Side-chain swaps in a minibinder against an actinomycete treble-clef zinc-finger protein

The target is an Actinomycetes protein containing the C-terminal treble-clef zinc-finger domain of elongation factor G-binding proteins, modelled with this sequence: MRPMTESEIRASFVNTSVRERKAITMPDAFDAIRWDRLDYLGWRDPKSPAIGYLVLAPAPDTRDDSGEGGGAEPTGIMLRAGAVPARTRPQCALCEDISLPNEVILFAARRAGAAGRKGDTVGTLICANFECSENVRRKPSSAMAGDDPERVRRLRIGALRERVARFVARVGEPVTR

The starting design is a minibinder of 67 residues: MLRILWRIAWAVIEGEGGYTVEEKKEILREIIKIIDKWLKENPNDPEYEDYESLRAMVAFMLEFLNN

Computed backbone of the complex, before any changes:
Amino acid sequence: MRPMTESEIRASFVNTSVRERKAITMPDAFDAIRWDRLDYLGWRDPKSPAIGYLVLAPAPDTRDDSGEGGGAEPTGIMLRAGAVPARTRPQCALCEDISLPNEVILFAARRAGAAGRKGDTVGTLICANFECSENVRRKPSSAMAGDDPERVRRLRIGALRERVARFVARVGEPVTR
Amino acid sequence: MLRILWRIAWAVIEGEGGYTVEEKKEILREIIKIIDKWLKENPNDPEYEDYESLRAMVAFMLEFLNN
């Protein structure tokens, strides 16, 4: 993921009021973020941990393919963490190809635009602390890796990026398109 | 059956199927009714906690849709 400034991140949110956007608290150690290791930026609000944030920066290839002048803008989504314990070991919908011991919970988002003004929401299961990019980069099991573990890792990273993009698009789905 | 209820609930939660907000609320309310009847009738079933977990997630989404 390309580096983003706090100003860019704050401006990217599509499902927040002006007040909510101003109240966003950046992750702890923001200046130490390893952007090259991330497929998206996700964090829990340090002041209000029931609030989560997910920011997707557009891929360079997508921007080039999308045409001139209007390059794809980053998209930020405010999430609410479910108060419900998911004790049945649910699988993360974003990195789902890796069965890891980290906690997975239901996050919900108000849709952007007119759908959200009517009260529409979407929810999905996400790693509770947004560990998805780390999870897909761990060594695959020998059963999954076969002859080429680096290819499996690249496929998992690609799948994660596609699933994140699909979720973001579902929340930010434009009414006028 | 838990698998069927799970599939229907998650289709609604994830925004599949093109349902209106009111249709989503009605589907989720019906799922809660089915789960509540099952829990009352099956207090010792090994899937009891799985049904409770699904109910809790559906209730969370229903509350969020209502606000």
């Amino acid at each position: 993921m390309r580096p983003m400034t706090e100003s860019e991140i704050r401006a990217s949110f599509v499902n927040t009021s002006v007040r909510e956007r101003k109240a966003i608290t950046m992750p702890d150690a923001f200046d130490a973020i390893r952007w090259d290791r991330l497929d998206y930026l996700g964090w829990r609000d340090p002041k209000s941990p029931a609030i989560g944030y997910l920011v997707l920066a557009p891929a360079p290839d997508t921007r080039d393919d999308s045409g001139e002048g209007g390059g794809a803008e980053p998209t930020g989504i405010m999430l609410r963490a479910g108060a419900v314990p998911a004790r049945t070991r649910p699988q993360c919908a974003l990195c789902e190809d890796i069965s890891l011991p980290n906690e997975v919970i239901l996050f919900a988002a108000r849709r952007a635009g007119a759908a959200g003004r009517k009260g529409d929401t979407v929810g999905t299961l996400i790693c509770a602390n947004f560990e998805c990019s780390e999870n897909v980069r761990r060594k695959p099991s020998s059963a999954m890796a076969g002859d080429d573990p680096e290819r499996v890792r690249r496929l998992r990273i690609g799948a994660l990026r596609e699933r994140v993009a699909r979720f973001v698009a579902r929340v930010g789905e434009p009414v006028t398109r | 059956m838990l698998r069927i209820l799970w599939r229907i609930a998650w289709a609604v939660i994830e925004g599949e199927g093109g349902y209106t907000v009111e249709e989503k609320k009605e589907i989720l309310r019906e799922i809660i009714k089915i789960i509540d009847k099952w829990l009352k009738e099956n207090p010792n079933d090994p899937e009891y906690e799985d049904y409770e977990s699904l109910r809790a997630m559906v209730a969370f989404m229903l509350e969020f849709l209502n606000n």

The site is built largely from strands of the target, which carry Arg80, Ala81, Leu106, Ala108, Arg110 and the stretch from Thr121 to Leu125. Loops contribute Gly82, Thr88 and Asp120, and a helix supplies Arg170. The binder's first helix lies against target residues Gly123 to Leu125, its second meets Asp120, and its third runs across Leu106 and Ala108.

All structures here are computed, and every statement about binding is a prediction drawn from a modelled interface, with no measurement behind it. Each candidate is made from, and compared with, the best design so far, called the parent.

The first candidate carries V21K in the second helix, and its predicted affinity is lower. Binder Val21 rests against the target's Asp120. The lysine keeps that contact, reaches Gly119 and hydrogen bonds to the backbone of target Lys118, but binder Phe60, Met61 and Phe64 each lose some packing. The new bond may come at the cost of a less well seated third helix.

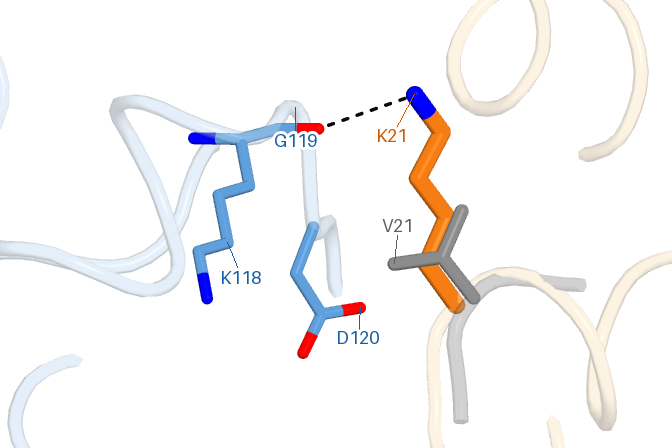
The V21K swap beside target Lys118, Gly119 and Asp120, with the old side chain in gray, the new one in orange and target residues in blue. Dashes in these pictures mark polar contacts in a single prediction; some don't hold up in repeat predictions, and the text doesn't count them.

E14D, in the first helix, brings a large predicted loss. Binder Glu14 hydrogen bonds to target Thr124 and, through its backbone, to Arg170. Aspartate forms a salt bridge with Arg170 in place of both bonds, and binder Leu65 loses touch with target Thr121. Since the charge is unchanged, a plausible reading is that the shorter acid draws the binder into a poorer position.

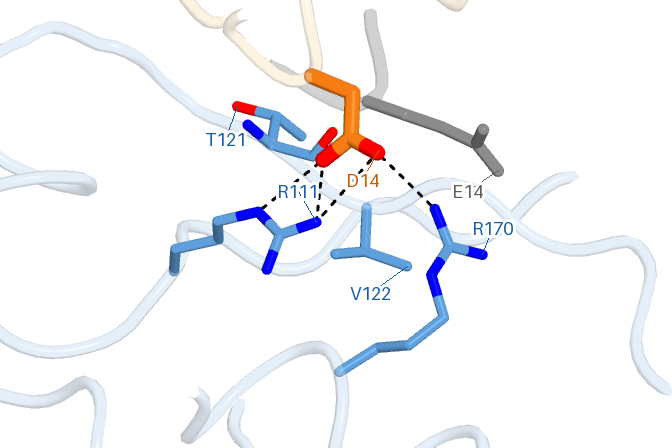
E14D, with the old binder laid onto the new pose, near target Arg111, Thr121, Val122 and Arg170.

With F60W in the third helix, the modelled interaction gets weaker. Either ring covers the same patch of the target, formed by Arg80, Ala81, Gly82, Leu106 and Ala108. The neighbouring binder residue Met61, however, parts from target Ala108 and Gly123, which suggests that the larger indole is accommodated at its expense.

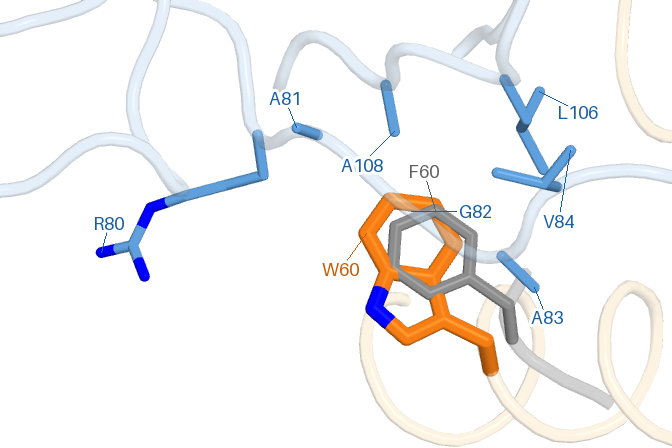
F60W among target residues Arg80 to Val84, Leu106 and Ala108.

The I13V candidate comes out behind in the prediction. At this first-helix position, both residues lie against target Gly123 and share a backbone-to-backbone hydrogen bond with it. The contacts therefore do not explain the loss, although the smaller valine may fill the space over the glycine less completely.

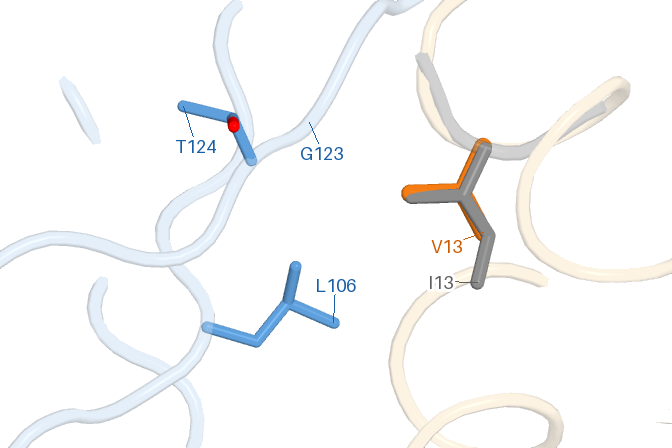
I13V with target Leu106, Gly123 and Thr124.

D50F, in the third helix, is expected to give a weaker binder. Binder Asp50 touches Thr88 in a target loop, whereas the phenylalanine finds no lasting partner, and binder Trp10 also loses its contact with target Leu106. Added hydrophobic surface seems to offer little when the target does not cover it.

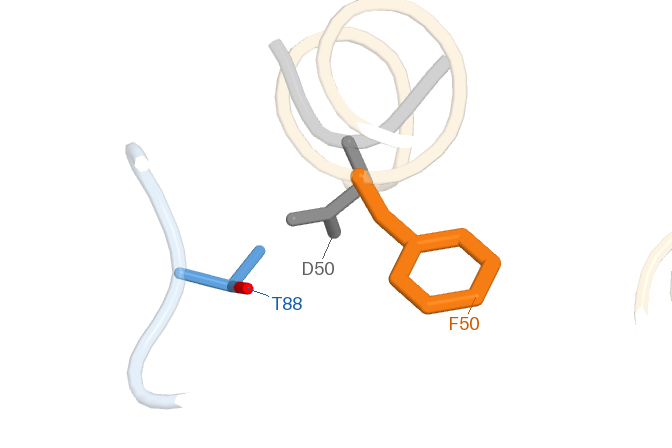
D50F and target Thr88.

Swapping the loop residue after the first helix, G15Q, makes predicted affinity much lower. Binder Gly15 only grazes target Val122, and the glutamine variant cannot be placed reliably on the target, so its contacts cannot be interpreted. Glycine permits backbone angles that are costly for other residues, and this turn may depend on that freedom.

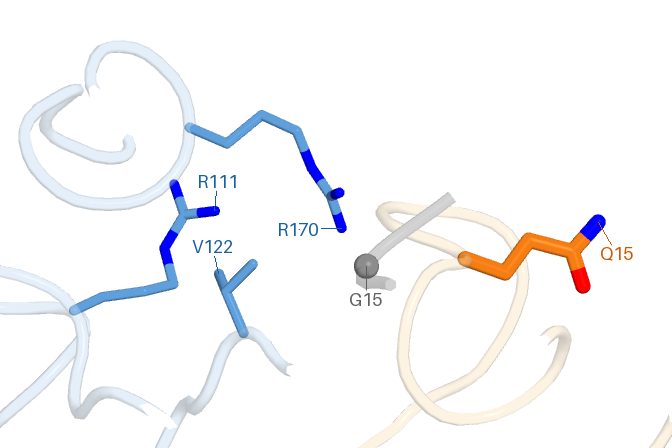
G15Q near target Arg111, Val122 and Arg170.

E14L leaves predicted affinity about the same. Leucine cannot make the glutamate's hydrogen bond to target Thr124, but the backbone bond to Arg170 survives, and binder Ala56 gains a contact with target Pro85. Set beside E14D, this suggests that backbone placement at position 14 matters more than a negative charge. The parent keeps Glu14.

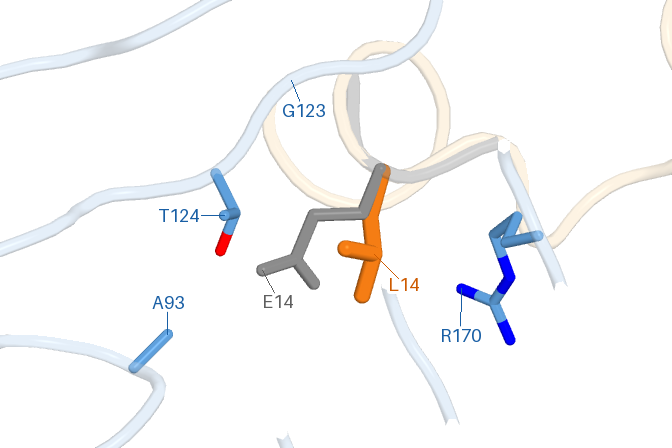
E14L with target Ala93, Gly123, Thr124 and Arg170.

The M61H candidate comes out level with the parent in the prediction. From the binder's third helix, Met61 contacts target Leu106, Ala108 and Gly123. Histidine instead lies against Thr121 and Val122 and hydrogen bonds to the threonine, while binder Trp10 slips off target Thr124. The gains and losses appear to cancel, and the swap is not kept.

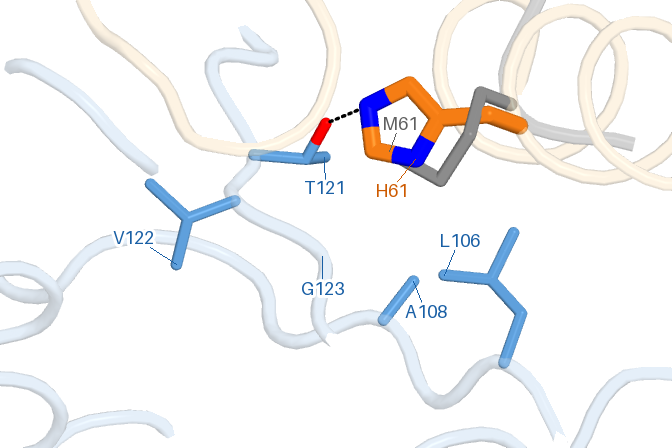
M61H among target Leu106, Ala108 and Thr121 to Gly123.

G15W produces a predicted loss. Despite its size, the tryptophan makes no stable contact with the target, and a new salt bridge between binder Asp50 and target Arg87 does not make up the difference. Both a polar and an aromatic replacement thus trail glycine, consistent with a loop that prefers no side chain here.

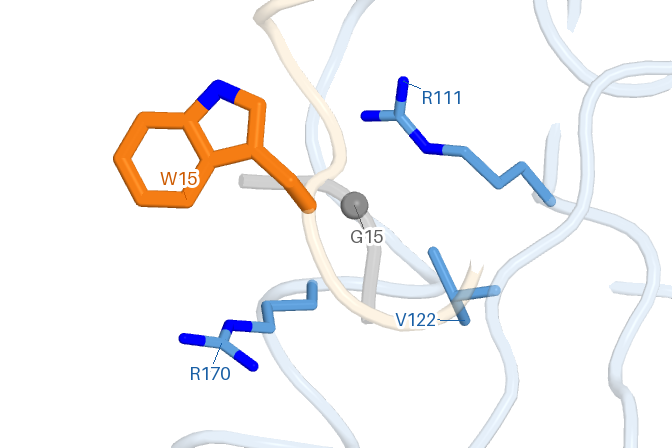
G15W beside target Arg111, Val122 and Arg170.

With L65M, near the end of the third helix, the modelled interaction gets stronger. Both side chains rest on target Thr121, so the contacts alone give no reason for the change. The unbranched, flexible methionine may simply fit the threonine more closely. This candidate becomes the parent.

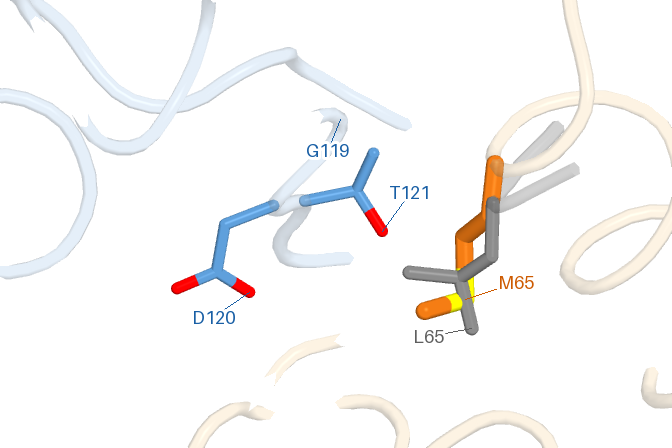
L65M with target Gly119, Asp120 and Thr121.

F64M, made on that new parent, yields a predicted gain. Binder Phe64 spreads over target Arg80, Ala108, Ala109, Arg110 and Thr121, while methionine retains only the packing against Arg80 and Ala108 and the backbone hydrogen bond to Arg110. Binder Met61 now reaches target Thr121 and Val122, although binder Lys24 loses its bond to the Thr121 backbone. Removing the ring may give Met61 room to settle against that strand. The swap is carried forward along with L65M.

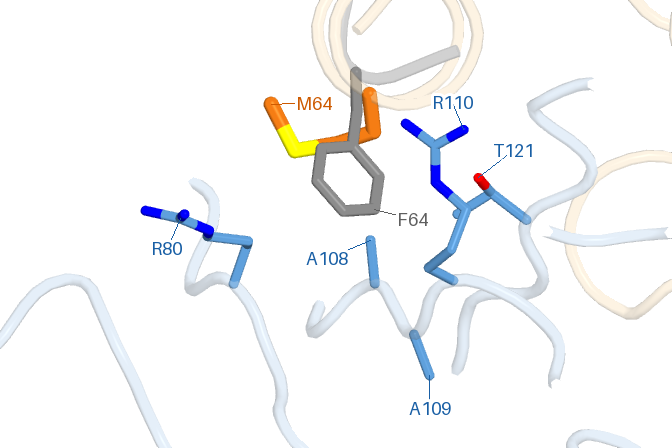
F64M among target Arg80, Ala108, Ala109, Arg110 and Thr121.

W10G, in the first helix, makes little difference to predicted affinity. The tryptophan's contacts with target Leu106 and Leu125 disappear, but binder Glu14 now packs against target Thr124, and binder Lys24 regains its bond to the Thr121 backbone. The indole may therefore hinder about as much as it contributes. The parent is unchanged.

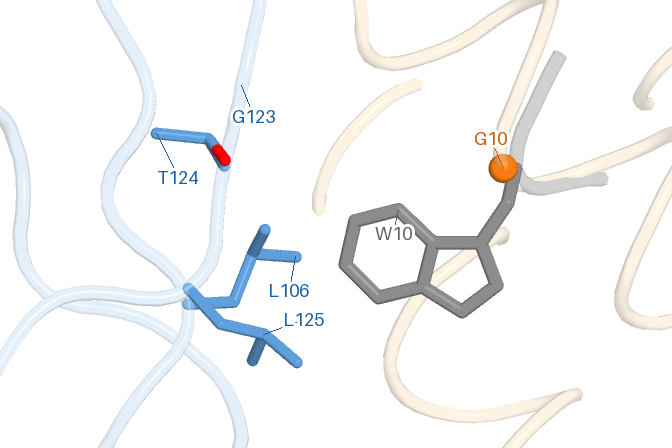
W10G with target Leu106, Gly123, Thr124 and Leu125.

At the same position, W10M comes out ahead in the prediction. Methionine gives up target Leu106 but stays on Leu125, and binder Glu14 and Lys24 gain the same contacts as they do with glycine, while binder Val21 leaves target Gly119. A slimmer side chain apparently lets the binder settle while preserving some hydrophobic contact, and methionine also suits a helix better than glycine does. W10M joins the parent.

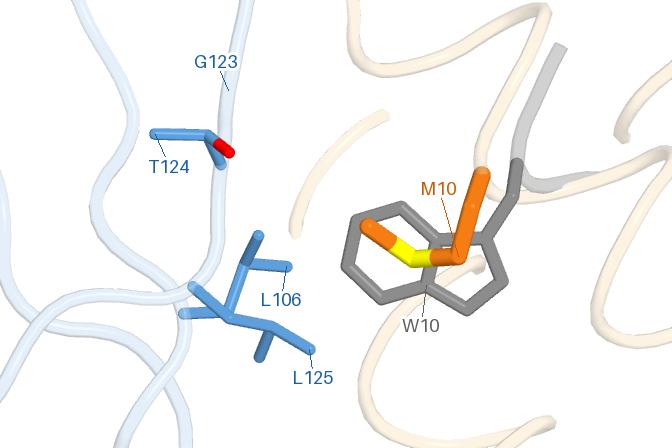
W10M beside target Leu106 and Gly123 to Leu125.

The M65Q candidate is expected to be a weaker binder. Glutamine lies against target Thr121 just as methionine does, so no lost contact accounts for the result. The two are similar in length, and the amide probably pays a greater price for leaving water. Together with the leucine comparison, this points to a need for both flexibility and nonpolar character.

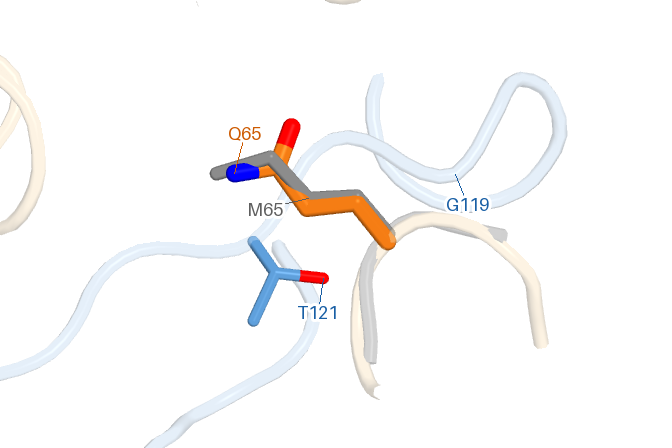
M65Q with target Gly119 and Thr121.

Predicted affinity is far lower with F60E. The phenyl ring spans target Arg80 to Gly82, Leu106 and Ala108, whereas glutamate touches only Gly82 and Val84 and hydrogen bonds to the Ala83 backbone. Binder Met61 also loses target Ala108 and Gly123, and binder Met64 loses its backbone bond to Arg110. No salt bridge forms with the nearby Arg80, so this patch seems to call for nonpolar cover despite its arginine.

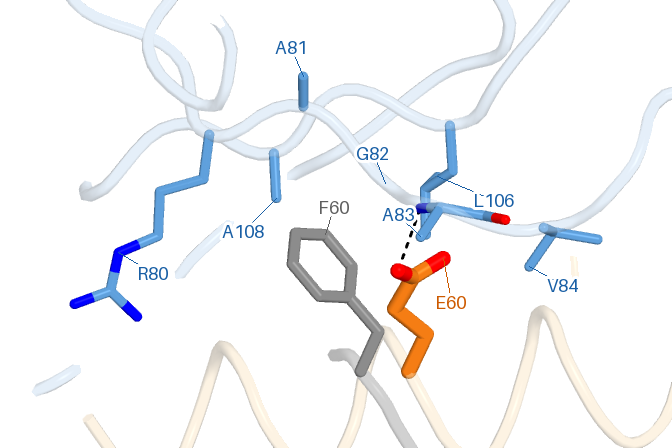
F60E among target residues Arg80 to Val84, Leu106 and Ala108.

R7H leaves the modelled interaction essentially unchanged. Neither arginine nor histidine at this first-helix position holds a contact with the target, which fits the neutral result. The parent retains Arg7.

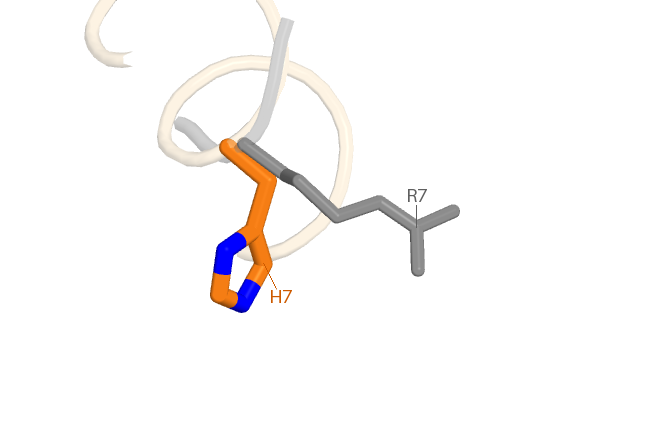
R7H, with no target residue close enough to be drawn.

The best design overall is W10M/F64M/L65M, and its predicted affinity is far higher than that of the starting design. Its sequence is: MLRILWRIAMAVIEGEGGYTVEEKKEILREIIKIIDKWLKENPNDPEYEDYESLRAMVAFMLEMMNN

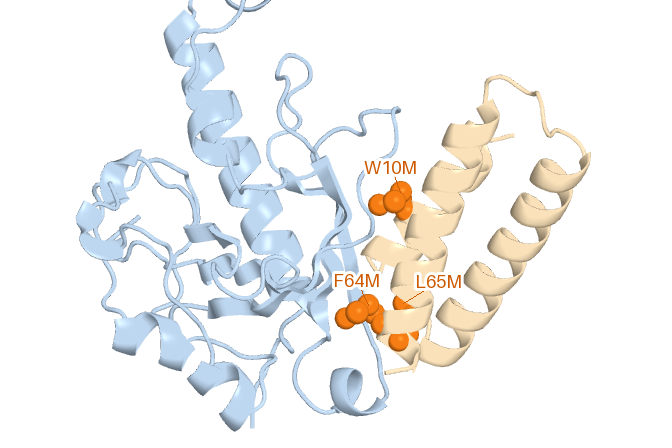
The whole final complex, with the target in pale blue, the binder in pale orange and the side chains that differ from the start as orange spheres.

In this confidently modelled complex, the binder's third helix provides most of the nonpolar packing. The predictions favor phenylalanine at position 60, over the target patch around Gly82, Leu106 and Ala108, and flexible, nonpolar methionines at 64 and 65, against Arg80, Ala108 and Thr121. Binder Met61 links target Leu106 and Ala108 to the Thr121 strand, although histidine does about as well in the starting background. In the first helix, they favor methionine at position 10 against target Leu125 and isoleucine at 13 over Gly123.

Polar contacts surround this packing. The backbones of binder Ile13, Glu14 and Met64 hydrogen bond to target Gly123, Arg170 and Arg110 respectively, and binder Lys24 and Glu49 form salt bridges with target Asp120 and Arg87, though no swap tests those pairs directly. Binder position 14 accepts glutamate or leucine, position 7 accepts arginine or histidine, and the predictions favor keeping Gly15, Val21 and Asp50.

The changes most strongly disfavored are glutamate at binder position 60, aspartate at 14 and glutamine at 15. Smaller predicted losses follow from tryptophan at 15 or 60, valine at 13, lysine at 21, phenylalanine at 50 and glutamine at 65. On the whole, the predictions favor nonpolar side chains sized to lie against the target's strands without displacing their neighbours or the backbone hydrogen bonds around them.